# Substitutions in a minibinder against an MmyB-like ligand-binding domain

The target is the MmyB-like transcription regulator ligand binding domain-containing protein from *Actinocatenispora sera*, and the binder is a minibinder of 76 residues.

Target sequence: MTDPDPEYETFPQLMQVQLPGVQILADPRHTVKLDSAPKAALWRRRTLQVLRTLSAYVQAKHAARADGRPAGADLATLFSFVRSQQPGALISMRGVAPRESDAVVNTPRLAAHRYFPVPPEVDPTGTLMYVAHIAIGSGRNLAPRLYFHDDTDGPTGQLYVGYIGPHLPNTHTS

Starting design: NPIEEFKIILKKLESIFQDLLKGPPSAEARERHFGSLREIEREIKAVDVDEDDKDEALTDLEFVRSWLEYDAEQDQ

Every structure and every verdict on binding below was computed; nothing was measured in the laboratory.

## E14Y and E73D

E14Y, on helix 1, and E73D, on helix 3, were made together in the starting design, and the variant was predicted to bind far worse. The working design therefore stayed as it was. Before the change, E14 formed a salt bridge with target R94, and E73 both packed against target R99 and paired with its charge. The model could not place the variant reliably, so its new contacts are unknown. Tyrosine has no negative charge to offer R94, while aspartate keeps the charge but is shorter than glutamate. Either change may have contributed, and the pair does not show which mattered more.

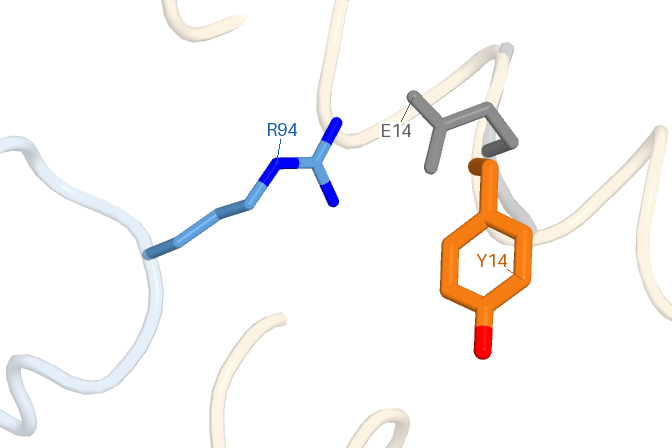
Close-up of E14Y near target R94, laid onto the earlier design's pose, with the old side chain in gray, the new one in orange and the target in blue. Only one of the repeated predictions is pictured each time, with dashes for its possible hydrogen bonds; some don't hold up in repeat predictions, and the text doesn't count them.

## D55Y

D55Y, on helix 3, was predicted to bind better than the starting design, and it was carried forward. The original D55 did little more than graze target S174, near the end of the target chain. In the variant, Y55 packed against R140, a loop residue that binder D52 already held through a salt bridge. A likely reason for the gain is that the larger, aromatic side chain added contact surface beside that arginine, where the aspartate had made almost none.

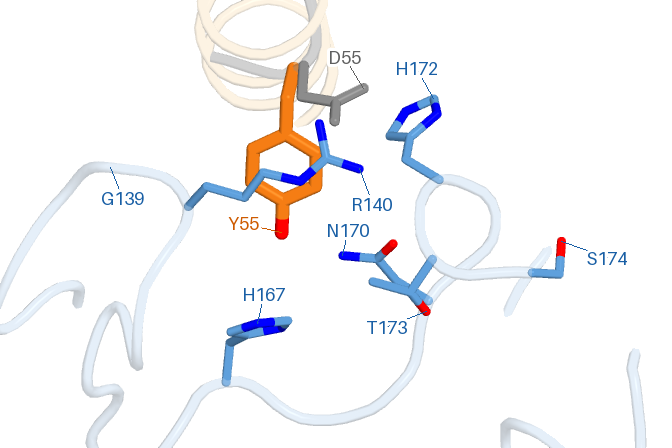
Close-up of D55Y with target residues G139, R140, H167, N170, H172, T173 and S174.

## Y55R and E56R

Y55R and E56R, neighbours on helix 3, scored far below the working design as a pair, and neither was kept. Y55 had been packing against target R140, and E56 against target G139 next to it. No dependable placement emerged for the variant. The pair put two positive charges near the positively charged R140 and removed the negative charge of E56, so repulsion is a plausible cause. How much each arginine contributed remains open.

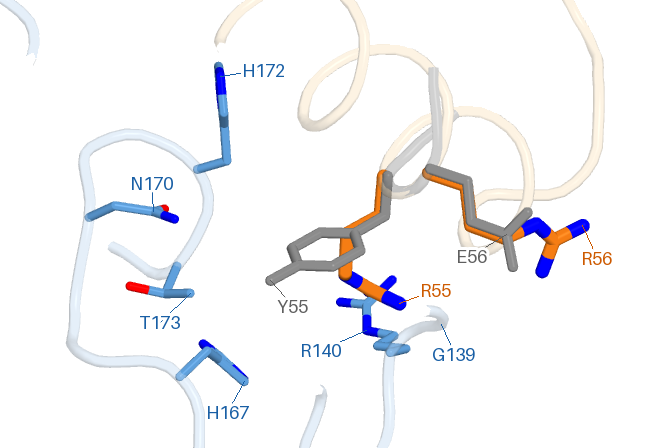
Close-up of Y55R and E56R, laid onto the earlier design's pose, with target residues G139, R140, H167, N170, H172 and T173.

## F63S

With F63S, on helix 3, the variant scored level with the working design, and F63 was retained. The phenylalanine had packed against G95, V96 and A97 in a target loop and H133 on a strand. The serine kept only the packing on G95, but its side chain gained hydrogen bonds to the backbone of M93, G95 and V96. Elsewhere, binder E51 came to pack on R140 and E56 on S138. The new polar contacts may have offset the lost hydrophobic ones, which suggests that this site can be satisfied in more than one way.

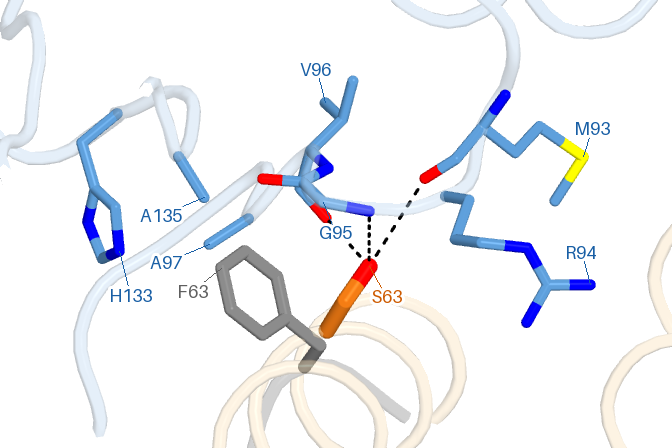
Close-up of F63S with target residues M93, R94, G95, V96, A97, H133 and A135.

## L21F and D52N

L21F, on helix 1, and D52N, on helix 3, together gave a variant predicted to bind far worse, and the working design was unchanged. L21 had only skimmed target M93, whereas D52 packed against target R140 and formed a salt bridge with it. The variant's pose was too uncertain to read contacts from. Asparagine is neutral and cannot supply that salt bridge, which makes D52N a reasonable suspect, though the larger ring at position 21 was not tested separately.

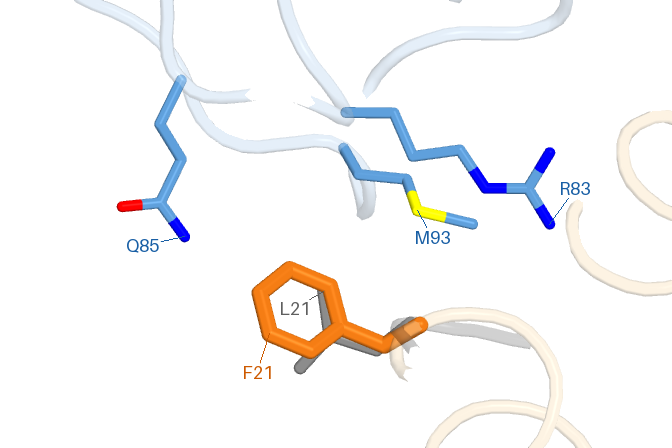
Close-up of L21F, laid onto the earlier design's pose, with target residues R83, Q85 and M93.

## L58N and Y70T

L58N and Y70T, both on helix 3, were predicted to weaken binding greatly when combined, so both were dropped. L58 had no steady contact with the target. Y70 hydrogen-bonded to target T77 and packed against T77, F79 and P98. Again the model gave no trustworthy placement. Threonine is much smaller than tyrosine and has no aromatic ring, so it probably fills less of this mostly hydrophobic patch. L58N also replaced a hydrophobic residue with a polar one, and its share of the loss is unknown.

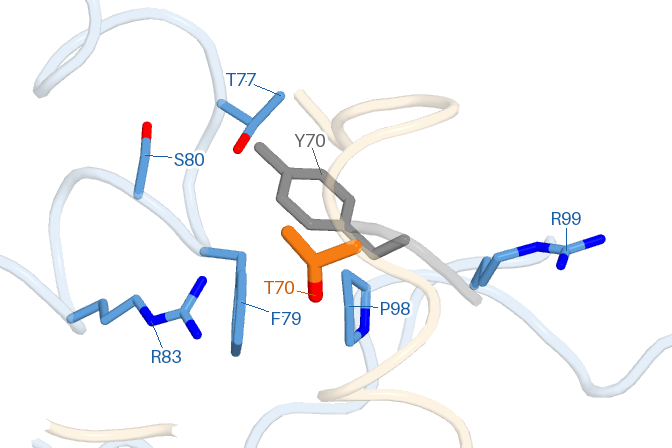
Close-up of Y70T, laid onto the earlier design's pose, with target residues T77, F79, S80, P98, R83 and R99.

## D60S and E69H

D60S and E69H, both on helix 3, produced a variant that scored above the working design, and both were carried forward. Position 60 had no steady target contact before or after. E69 had packed against target R99 and formed a salt bridge with it, but it also sat close to D102, another negative charge. H69 kept the packing on R99 and gave up the salt bridge. Relief from the repulsion near D102 may have outweighed that loss, although D60S was not separated from it.

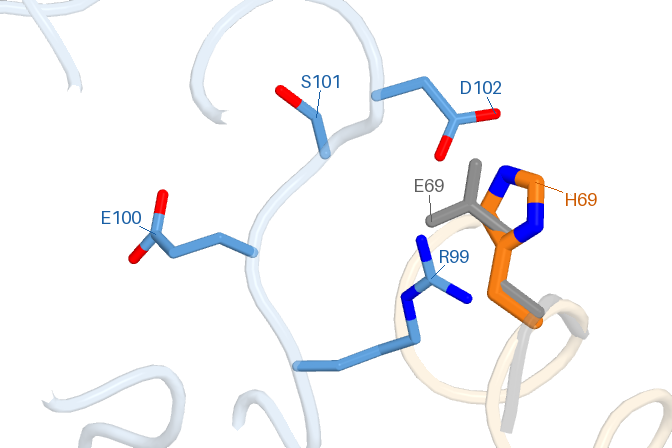
Close-up of E69H with target residues R99, E100, S101 and D102.

## D52N and Y55D

D52N and Y55D, both on helix 3, were together predicted to bind far worse than the working design, and neither was adopted. In effect, the negative charge moved from position 52 to position 55. D55 did form a salt bridge with target R140 and packed on it, while N52 merely brushed it. E56 also lost the hydrogen bond from its side chain to the backbone of G139. The modelled contacts suggest that a charge at 55 does not make up for losing both D52 and the tyrosine.

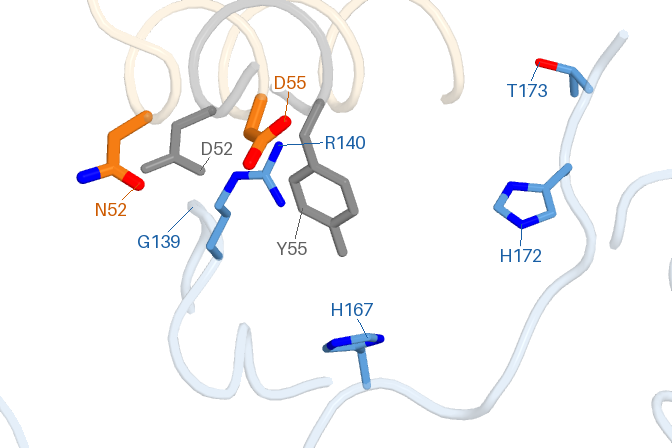
Close-up of D52N and Y55D with target residues G139, R140, H167, H172 and T173.

## D52Q

D52Q, on helix 3, was made alone, and the modelled interface deteriorated badly, leaving the working design in place. D52 had been packing against target R140 and pairing with its charge. The variant's own contacts could not be read with confidence. Glutamine is polar but uncharged, so it cannot form the salt bridge, and that is the likeliest reason for the fall. As a single substitution, this one places the loss squarely at position 52.

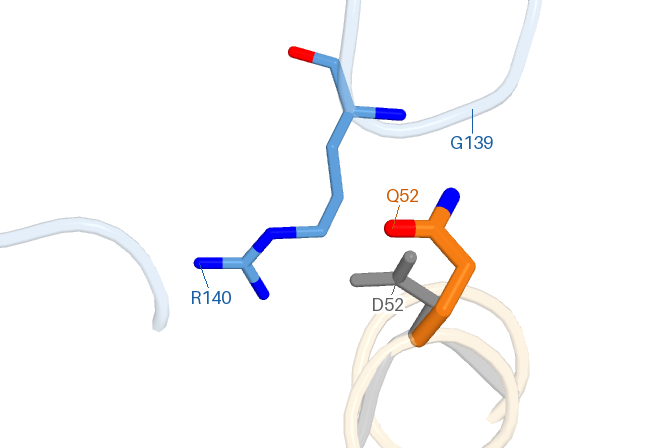
Close-up of D52Q, laid onto the earlier design's pose, with target residues G139 and R140.

## D52Y and L58N

D52Y and L58N, both on helix 3, scored far below the working design as a pair and were not kept. D52's packing and salt bridge with target R140 gave way to Y52 packing on neighbouring G139. L58 had only grazed target H172, and N58 held no steady contact. F63 also lost its packing on H133. The missing negative charge opposite R140 probably hurt; an aromatic ring did not replace it here, though L58N may have added to the damage.

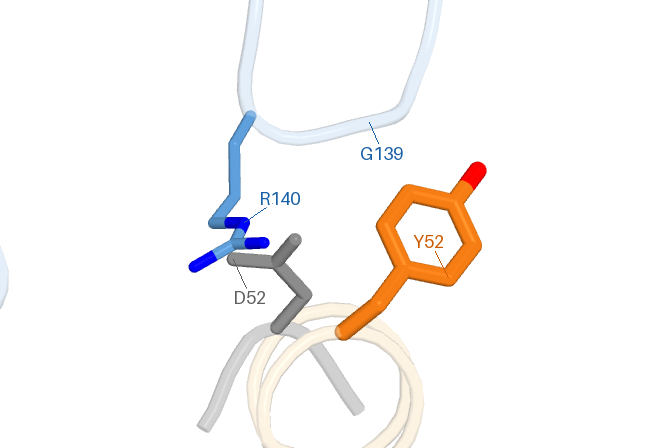
Close-up of D52Y with target residues G139 and R140.

## F63E and D71V

F63E and D71V, both on helix 3, were predicted to bind far worse in combination, and the working design stood. F63 had packed against target G95, V96, A97 and H133, and D71 had formed a salt bridge with target R83. No reliable pose was available for the variant. One substitution put a charge into a largely hydrophobic contact, and the other removed a charge that had a partner. Both are plausible causes, and they were not separated.

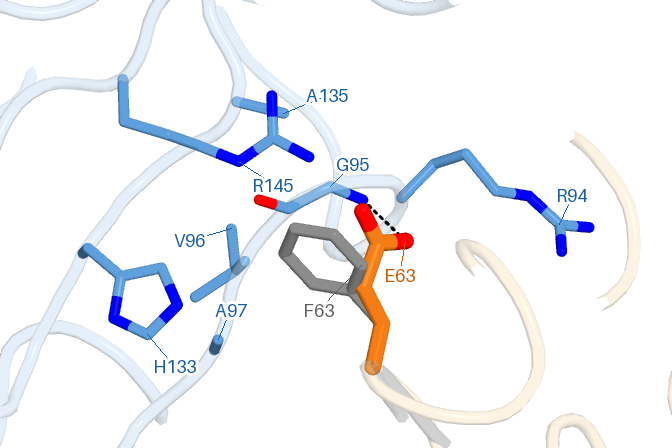
Close-up of F63E with target residues R94, G95, V96, A97, H133, A135 and R145.

## D52N and E73D

D52N and E73D, at opposite ends of helix 3's contact surface, together led to a far worse prediction, so neither was carried forward. D52 had paired with target R140, and E73 with target R99, each also packing on its arginine. The placement of the variant was not secure. D52N removed one of the two charges, while E73D kept the other on a shorter side chain. The lost charge at 52 is the more obvious explanation, but the contribution of E73D cannot be excluded.

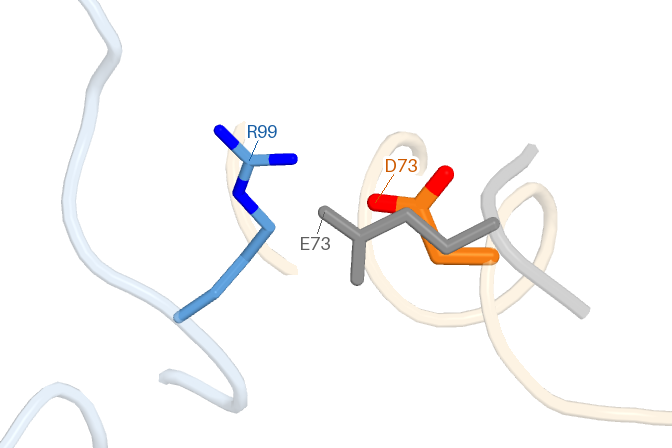
Close-up of E73D, laid onto the earlier design's pose, with target residue R99.

## D52E and Y70F

D52E and Y70F, both on helix 3, gave a variant predicted to bind worse, and the working design was kept. E52 still packed on target R140 and held the salt bridge, and its side chain gained a hydrogen bond to R140's backbone. F70 still packed on F79 and P98 but lost the hydrogen bond to T77, since phenylalanine has no hydroxyl group. That loss may explain the result, although the longer acid at 52 could also have fitted less well.

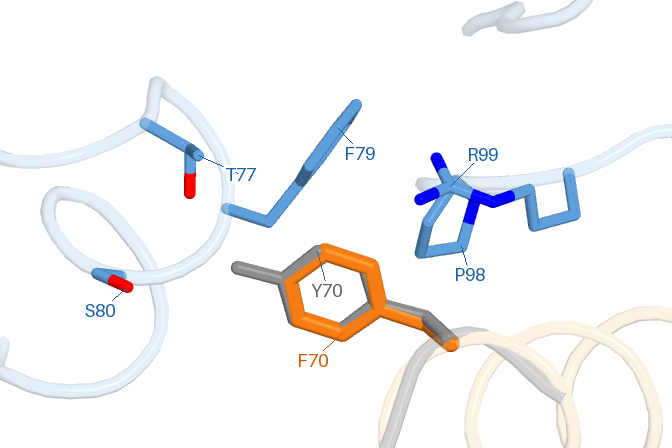
Close-up of Y70F with target residues T77, F79, S80, P98 and R99.

## F17I and L21R

F17I and L21R, both on helix 1, were predicted to improve binding together, and both joined the working design. Their own contacts do not readily explain this. I17 hardly touched target R94, where F17 had packed on M93 and R94. R21 still packed on M93 but sat near the like charge of R94. Elsewhere, the backbone of G23 gained a hydrogen bond to R83, W67 packed on R94 and Y70 on T77, while P24, F63 and S66 each lost a contact.

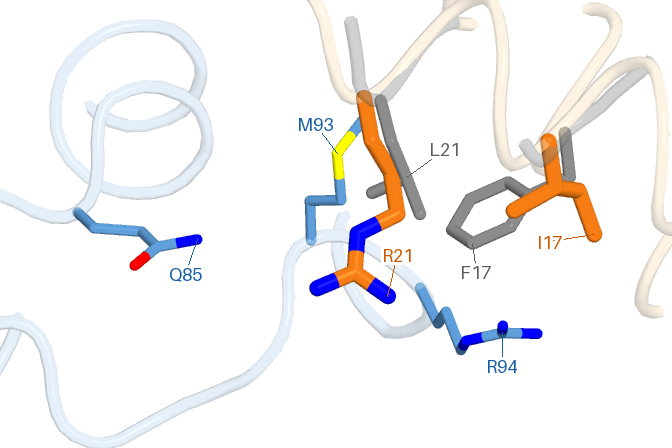
Close-up of F17I and L21R with target residues Q85, M93 and R94.

## L20V and F63Y

L20V, on helix 1, and F63Y, on helix 3, scored below the working design when combined, and neither was retained. V20 kept the backbone hydrogen bond to target R83. Y63 kept F63's packing on G95, V96, A97 and A135 and added hydrogen bonds to H133 and R145. However, E56 lost its contacts with S138 and G139, and W67 no longer packed on R94. Those losses may have outweighed the gains, but the contacts do not settle the matter.

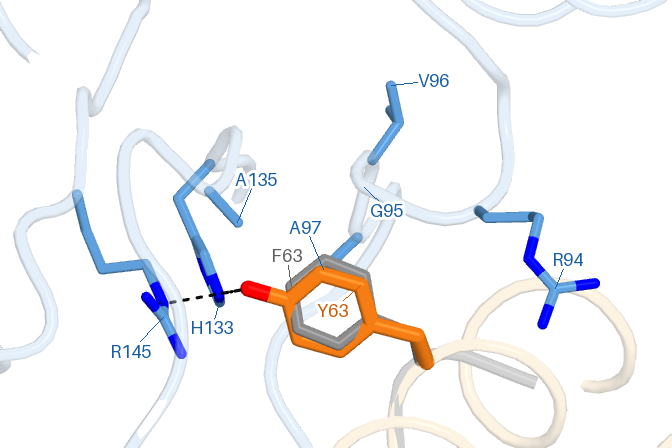
Close-up of F63Y with target residues R94, G95, V96, A97, H133, A135 and R145.

## Y55N and F63M

Y55N and F63M, both on helix 3, were together predicted to bind worse, so the working design did not change. Y55 had packed on target G139 and R140; N55 made no steady contact. M63 preserved all of F63's packing. E56 also lost its hydrogen bond to the backbone of G139, while S66 and Y70 each gained one, to R99's backbone and to S80. The smaller, non-aromatic residue at 55 is the likelier source of the loss, without being proven.

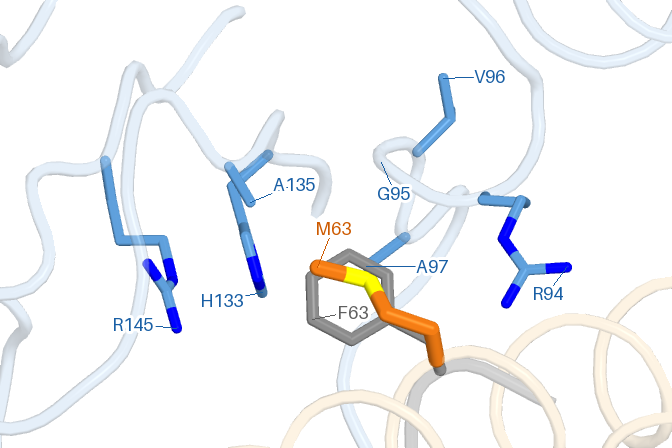
Close-up of F63M with target residues R94, G95, V96, A97, H133, A135 and R145.

## R21H and E62F

R21H, on helix 1, and E62F, on helix 3, formed a variant that scored below the working design and was not adopted. H21 still packed on target M93, without the like charge close to R94. F62 packed on target H172, which E62 had only skimmed, and Y55 gained packing on T173. On contacts alone this looks no poorer than before, so the reason for the decline remains unclear.

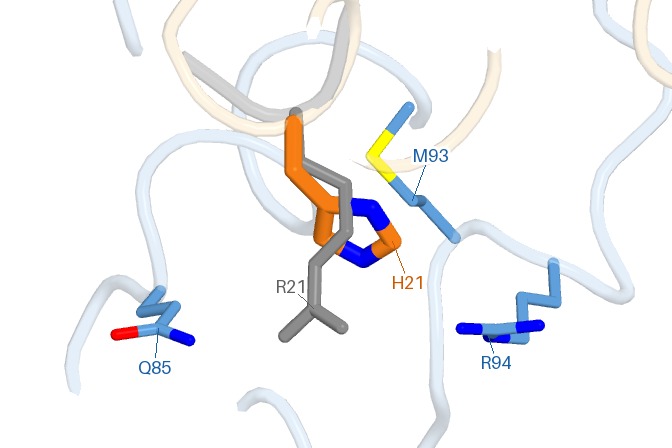
Close-up of R21H with target residues Q85, M93 and R94.

## The best design

The best design carried F17I, L21R, D55Y, D60S and E69H, and was predicted to bind far better than the starting design.

Final design: NPIEEFKIILKKLESIIQDLRKGPPSAEARERHFGSLREIEREIKAVDVDEDDKYEALTSLEFVRSWLHYDAEQDQ

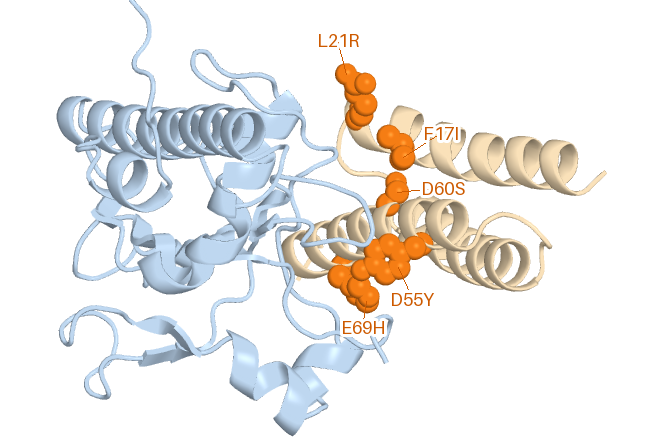
The whole final complex, with the target in pale blue, the binder in pale orange and the side chains that differ from the start as orange spheres.

## What this target wants from a binder

The predictions favor a binder that answers the target's exposed arginines with well-placed acids. The clearest case is D52 opposite R140: the neutral glutamine was far worse on its own, and every variant with asparagine or tyrosine there also fell far below. Even glutamate came with a loss, though Y70F accompanied it. E14 opposite R94, D71 opposite R83 and E73 opposite R99 look worth keeping for the same reason, but they were only changed alongside other residues.

An acid is not best everywhere. Beside R140, position 55 favored tyrosine over the original aspartate, and the later arginine, aspartate and asparagine all appeared in poorer variants. Near R99 and D102, histidine at 69 came with a gain, shared with D60S.

Around F79 and P98, an aromatic residue that can also hydrogen-bond suits position 70, where both threonine and phenylalanine came with losses. W67 packs on the same patch and was never varied, so it is best left alone. Position 63 is more tolerant: serine matched phenylalanine, while glutamate, tyrosine and methionine only appeared in weaker pairs. On helix 1, arginine at 21 is favored with isoleucine at 17, for reasons the contacts leave unclear.

The main things to avoid are removing the negative charge at 52 and placing extra positive charge at 55 and 56, next to R140.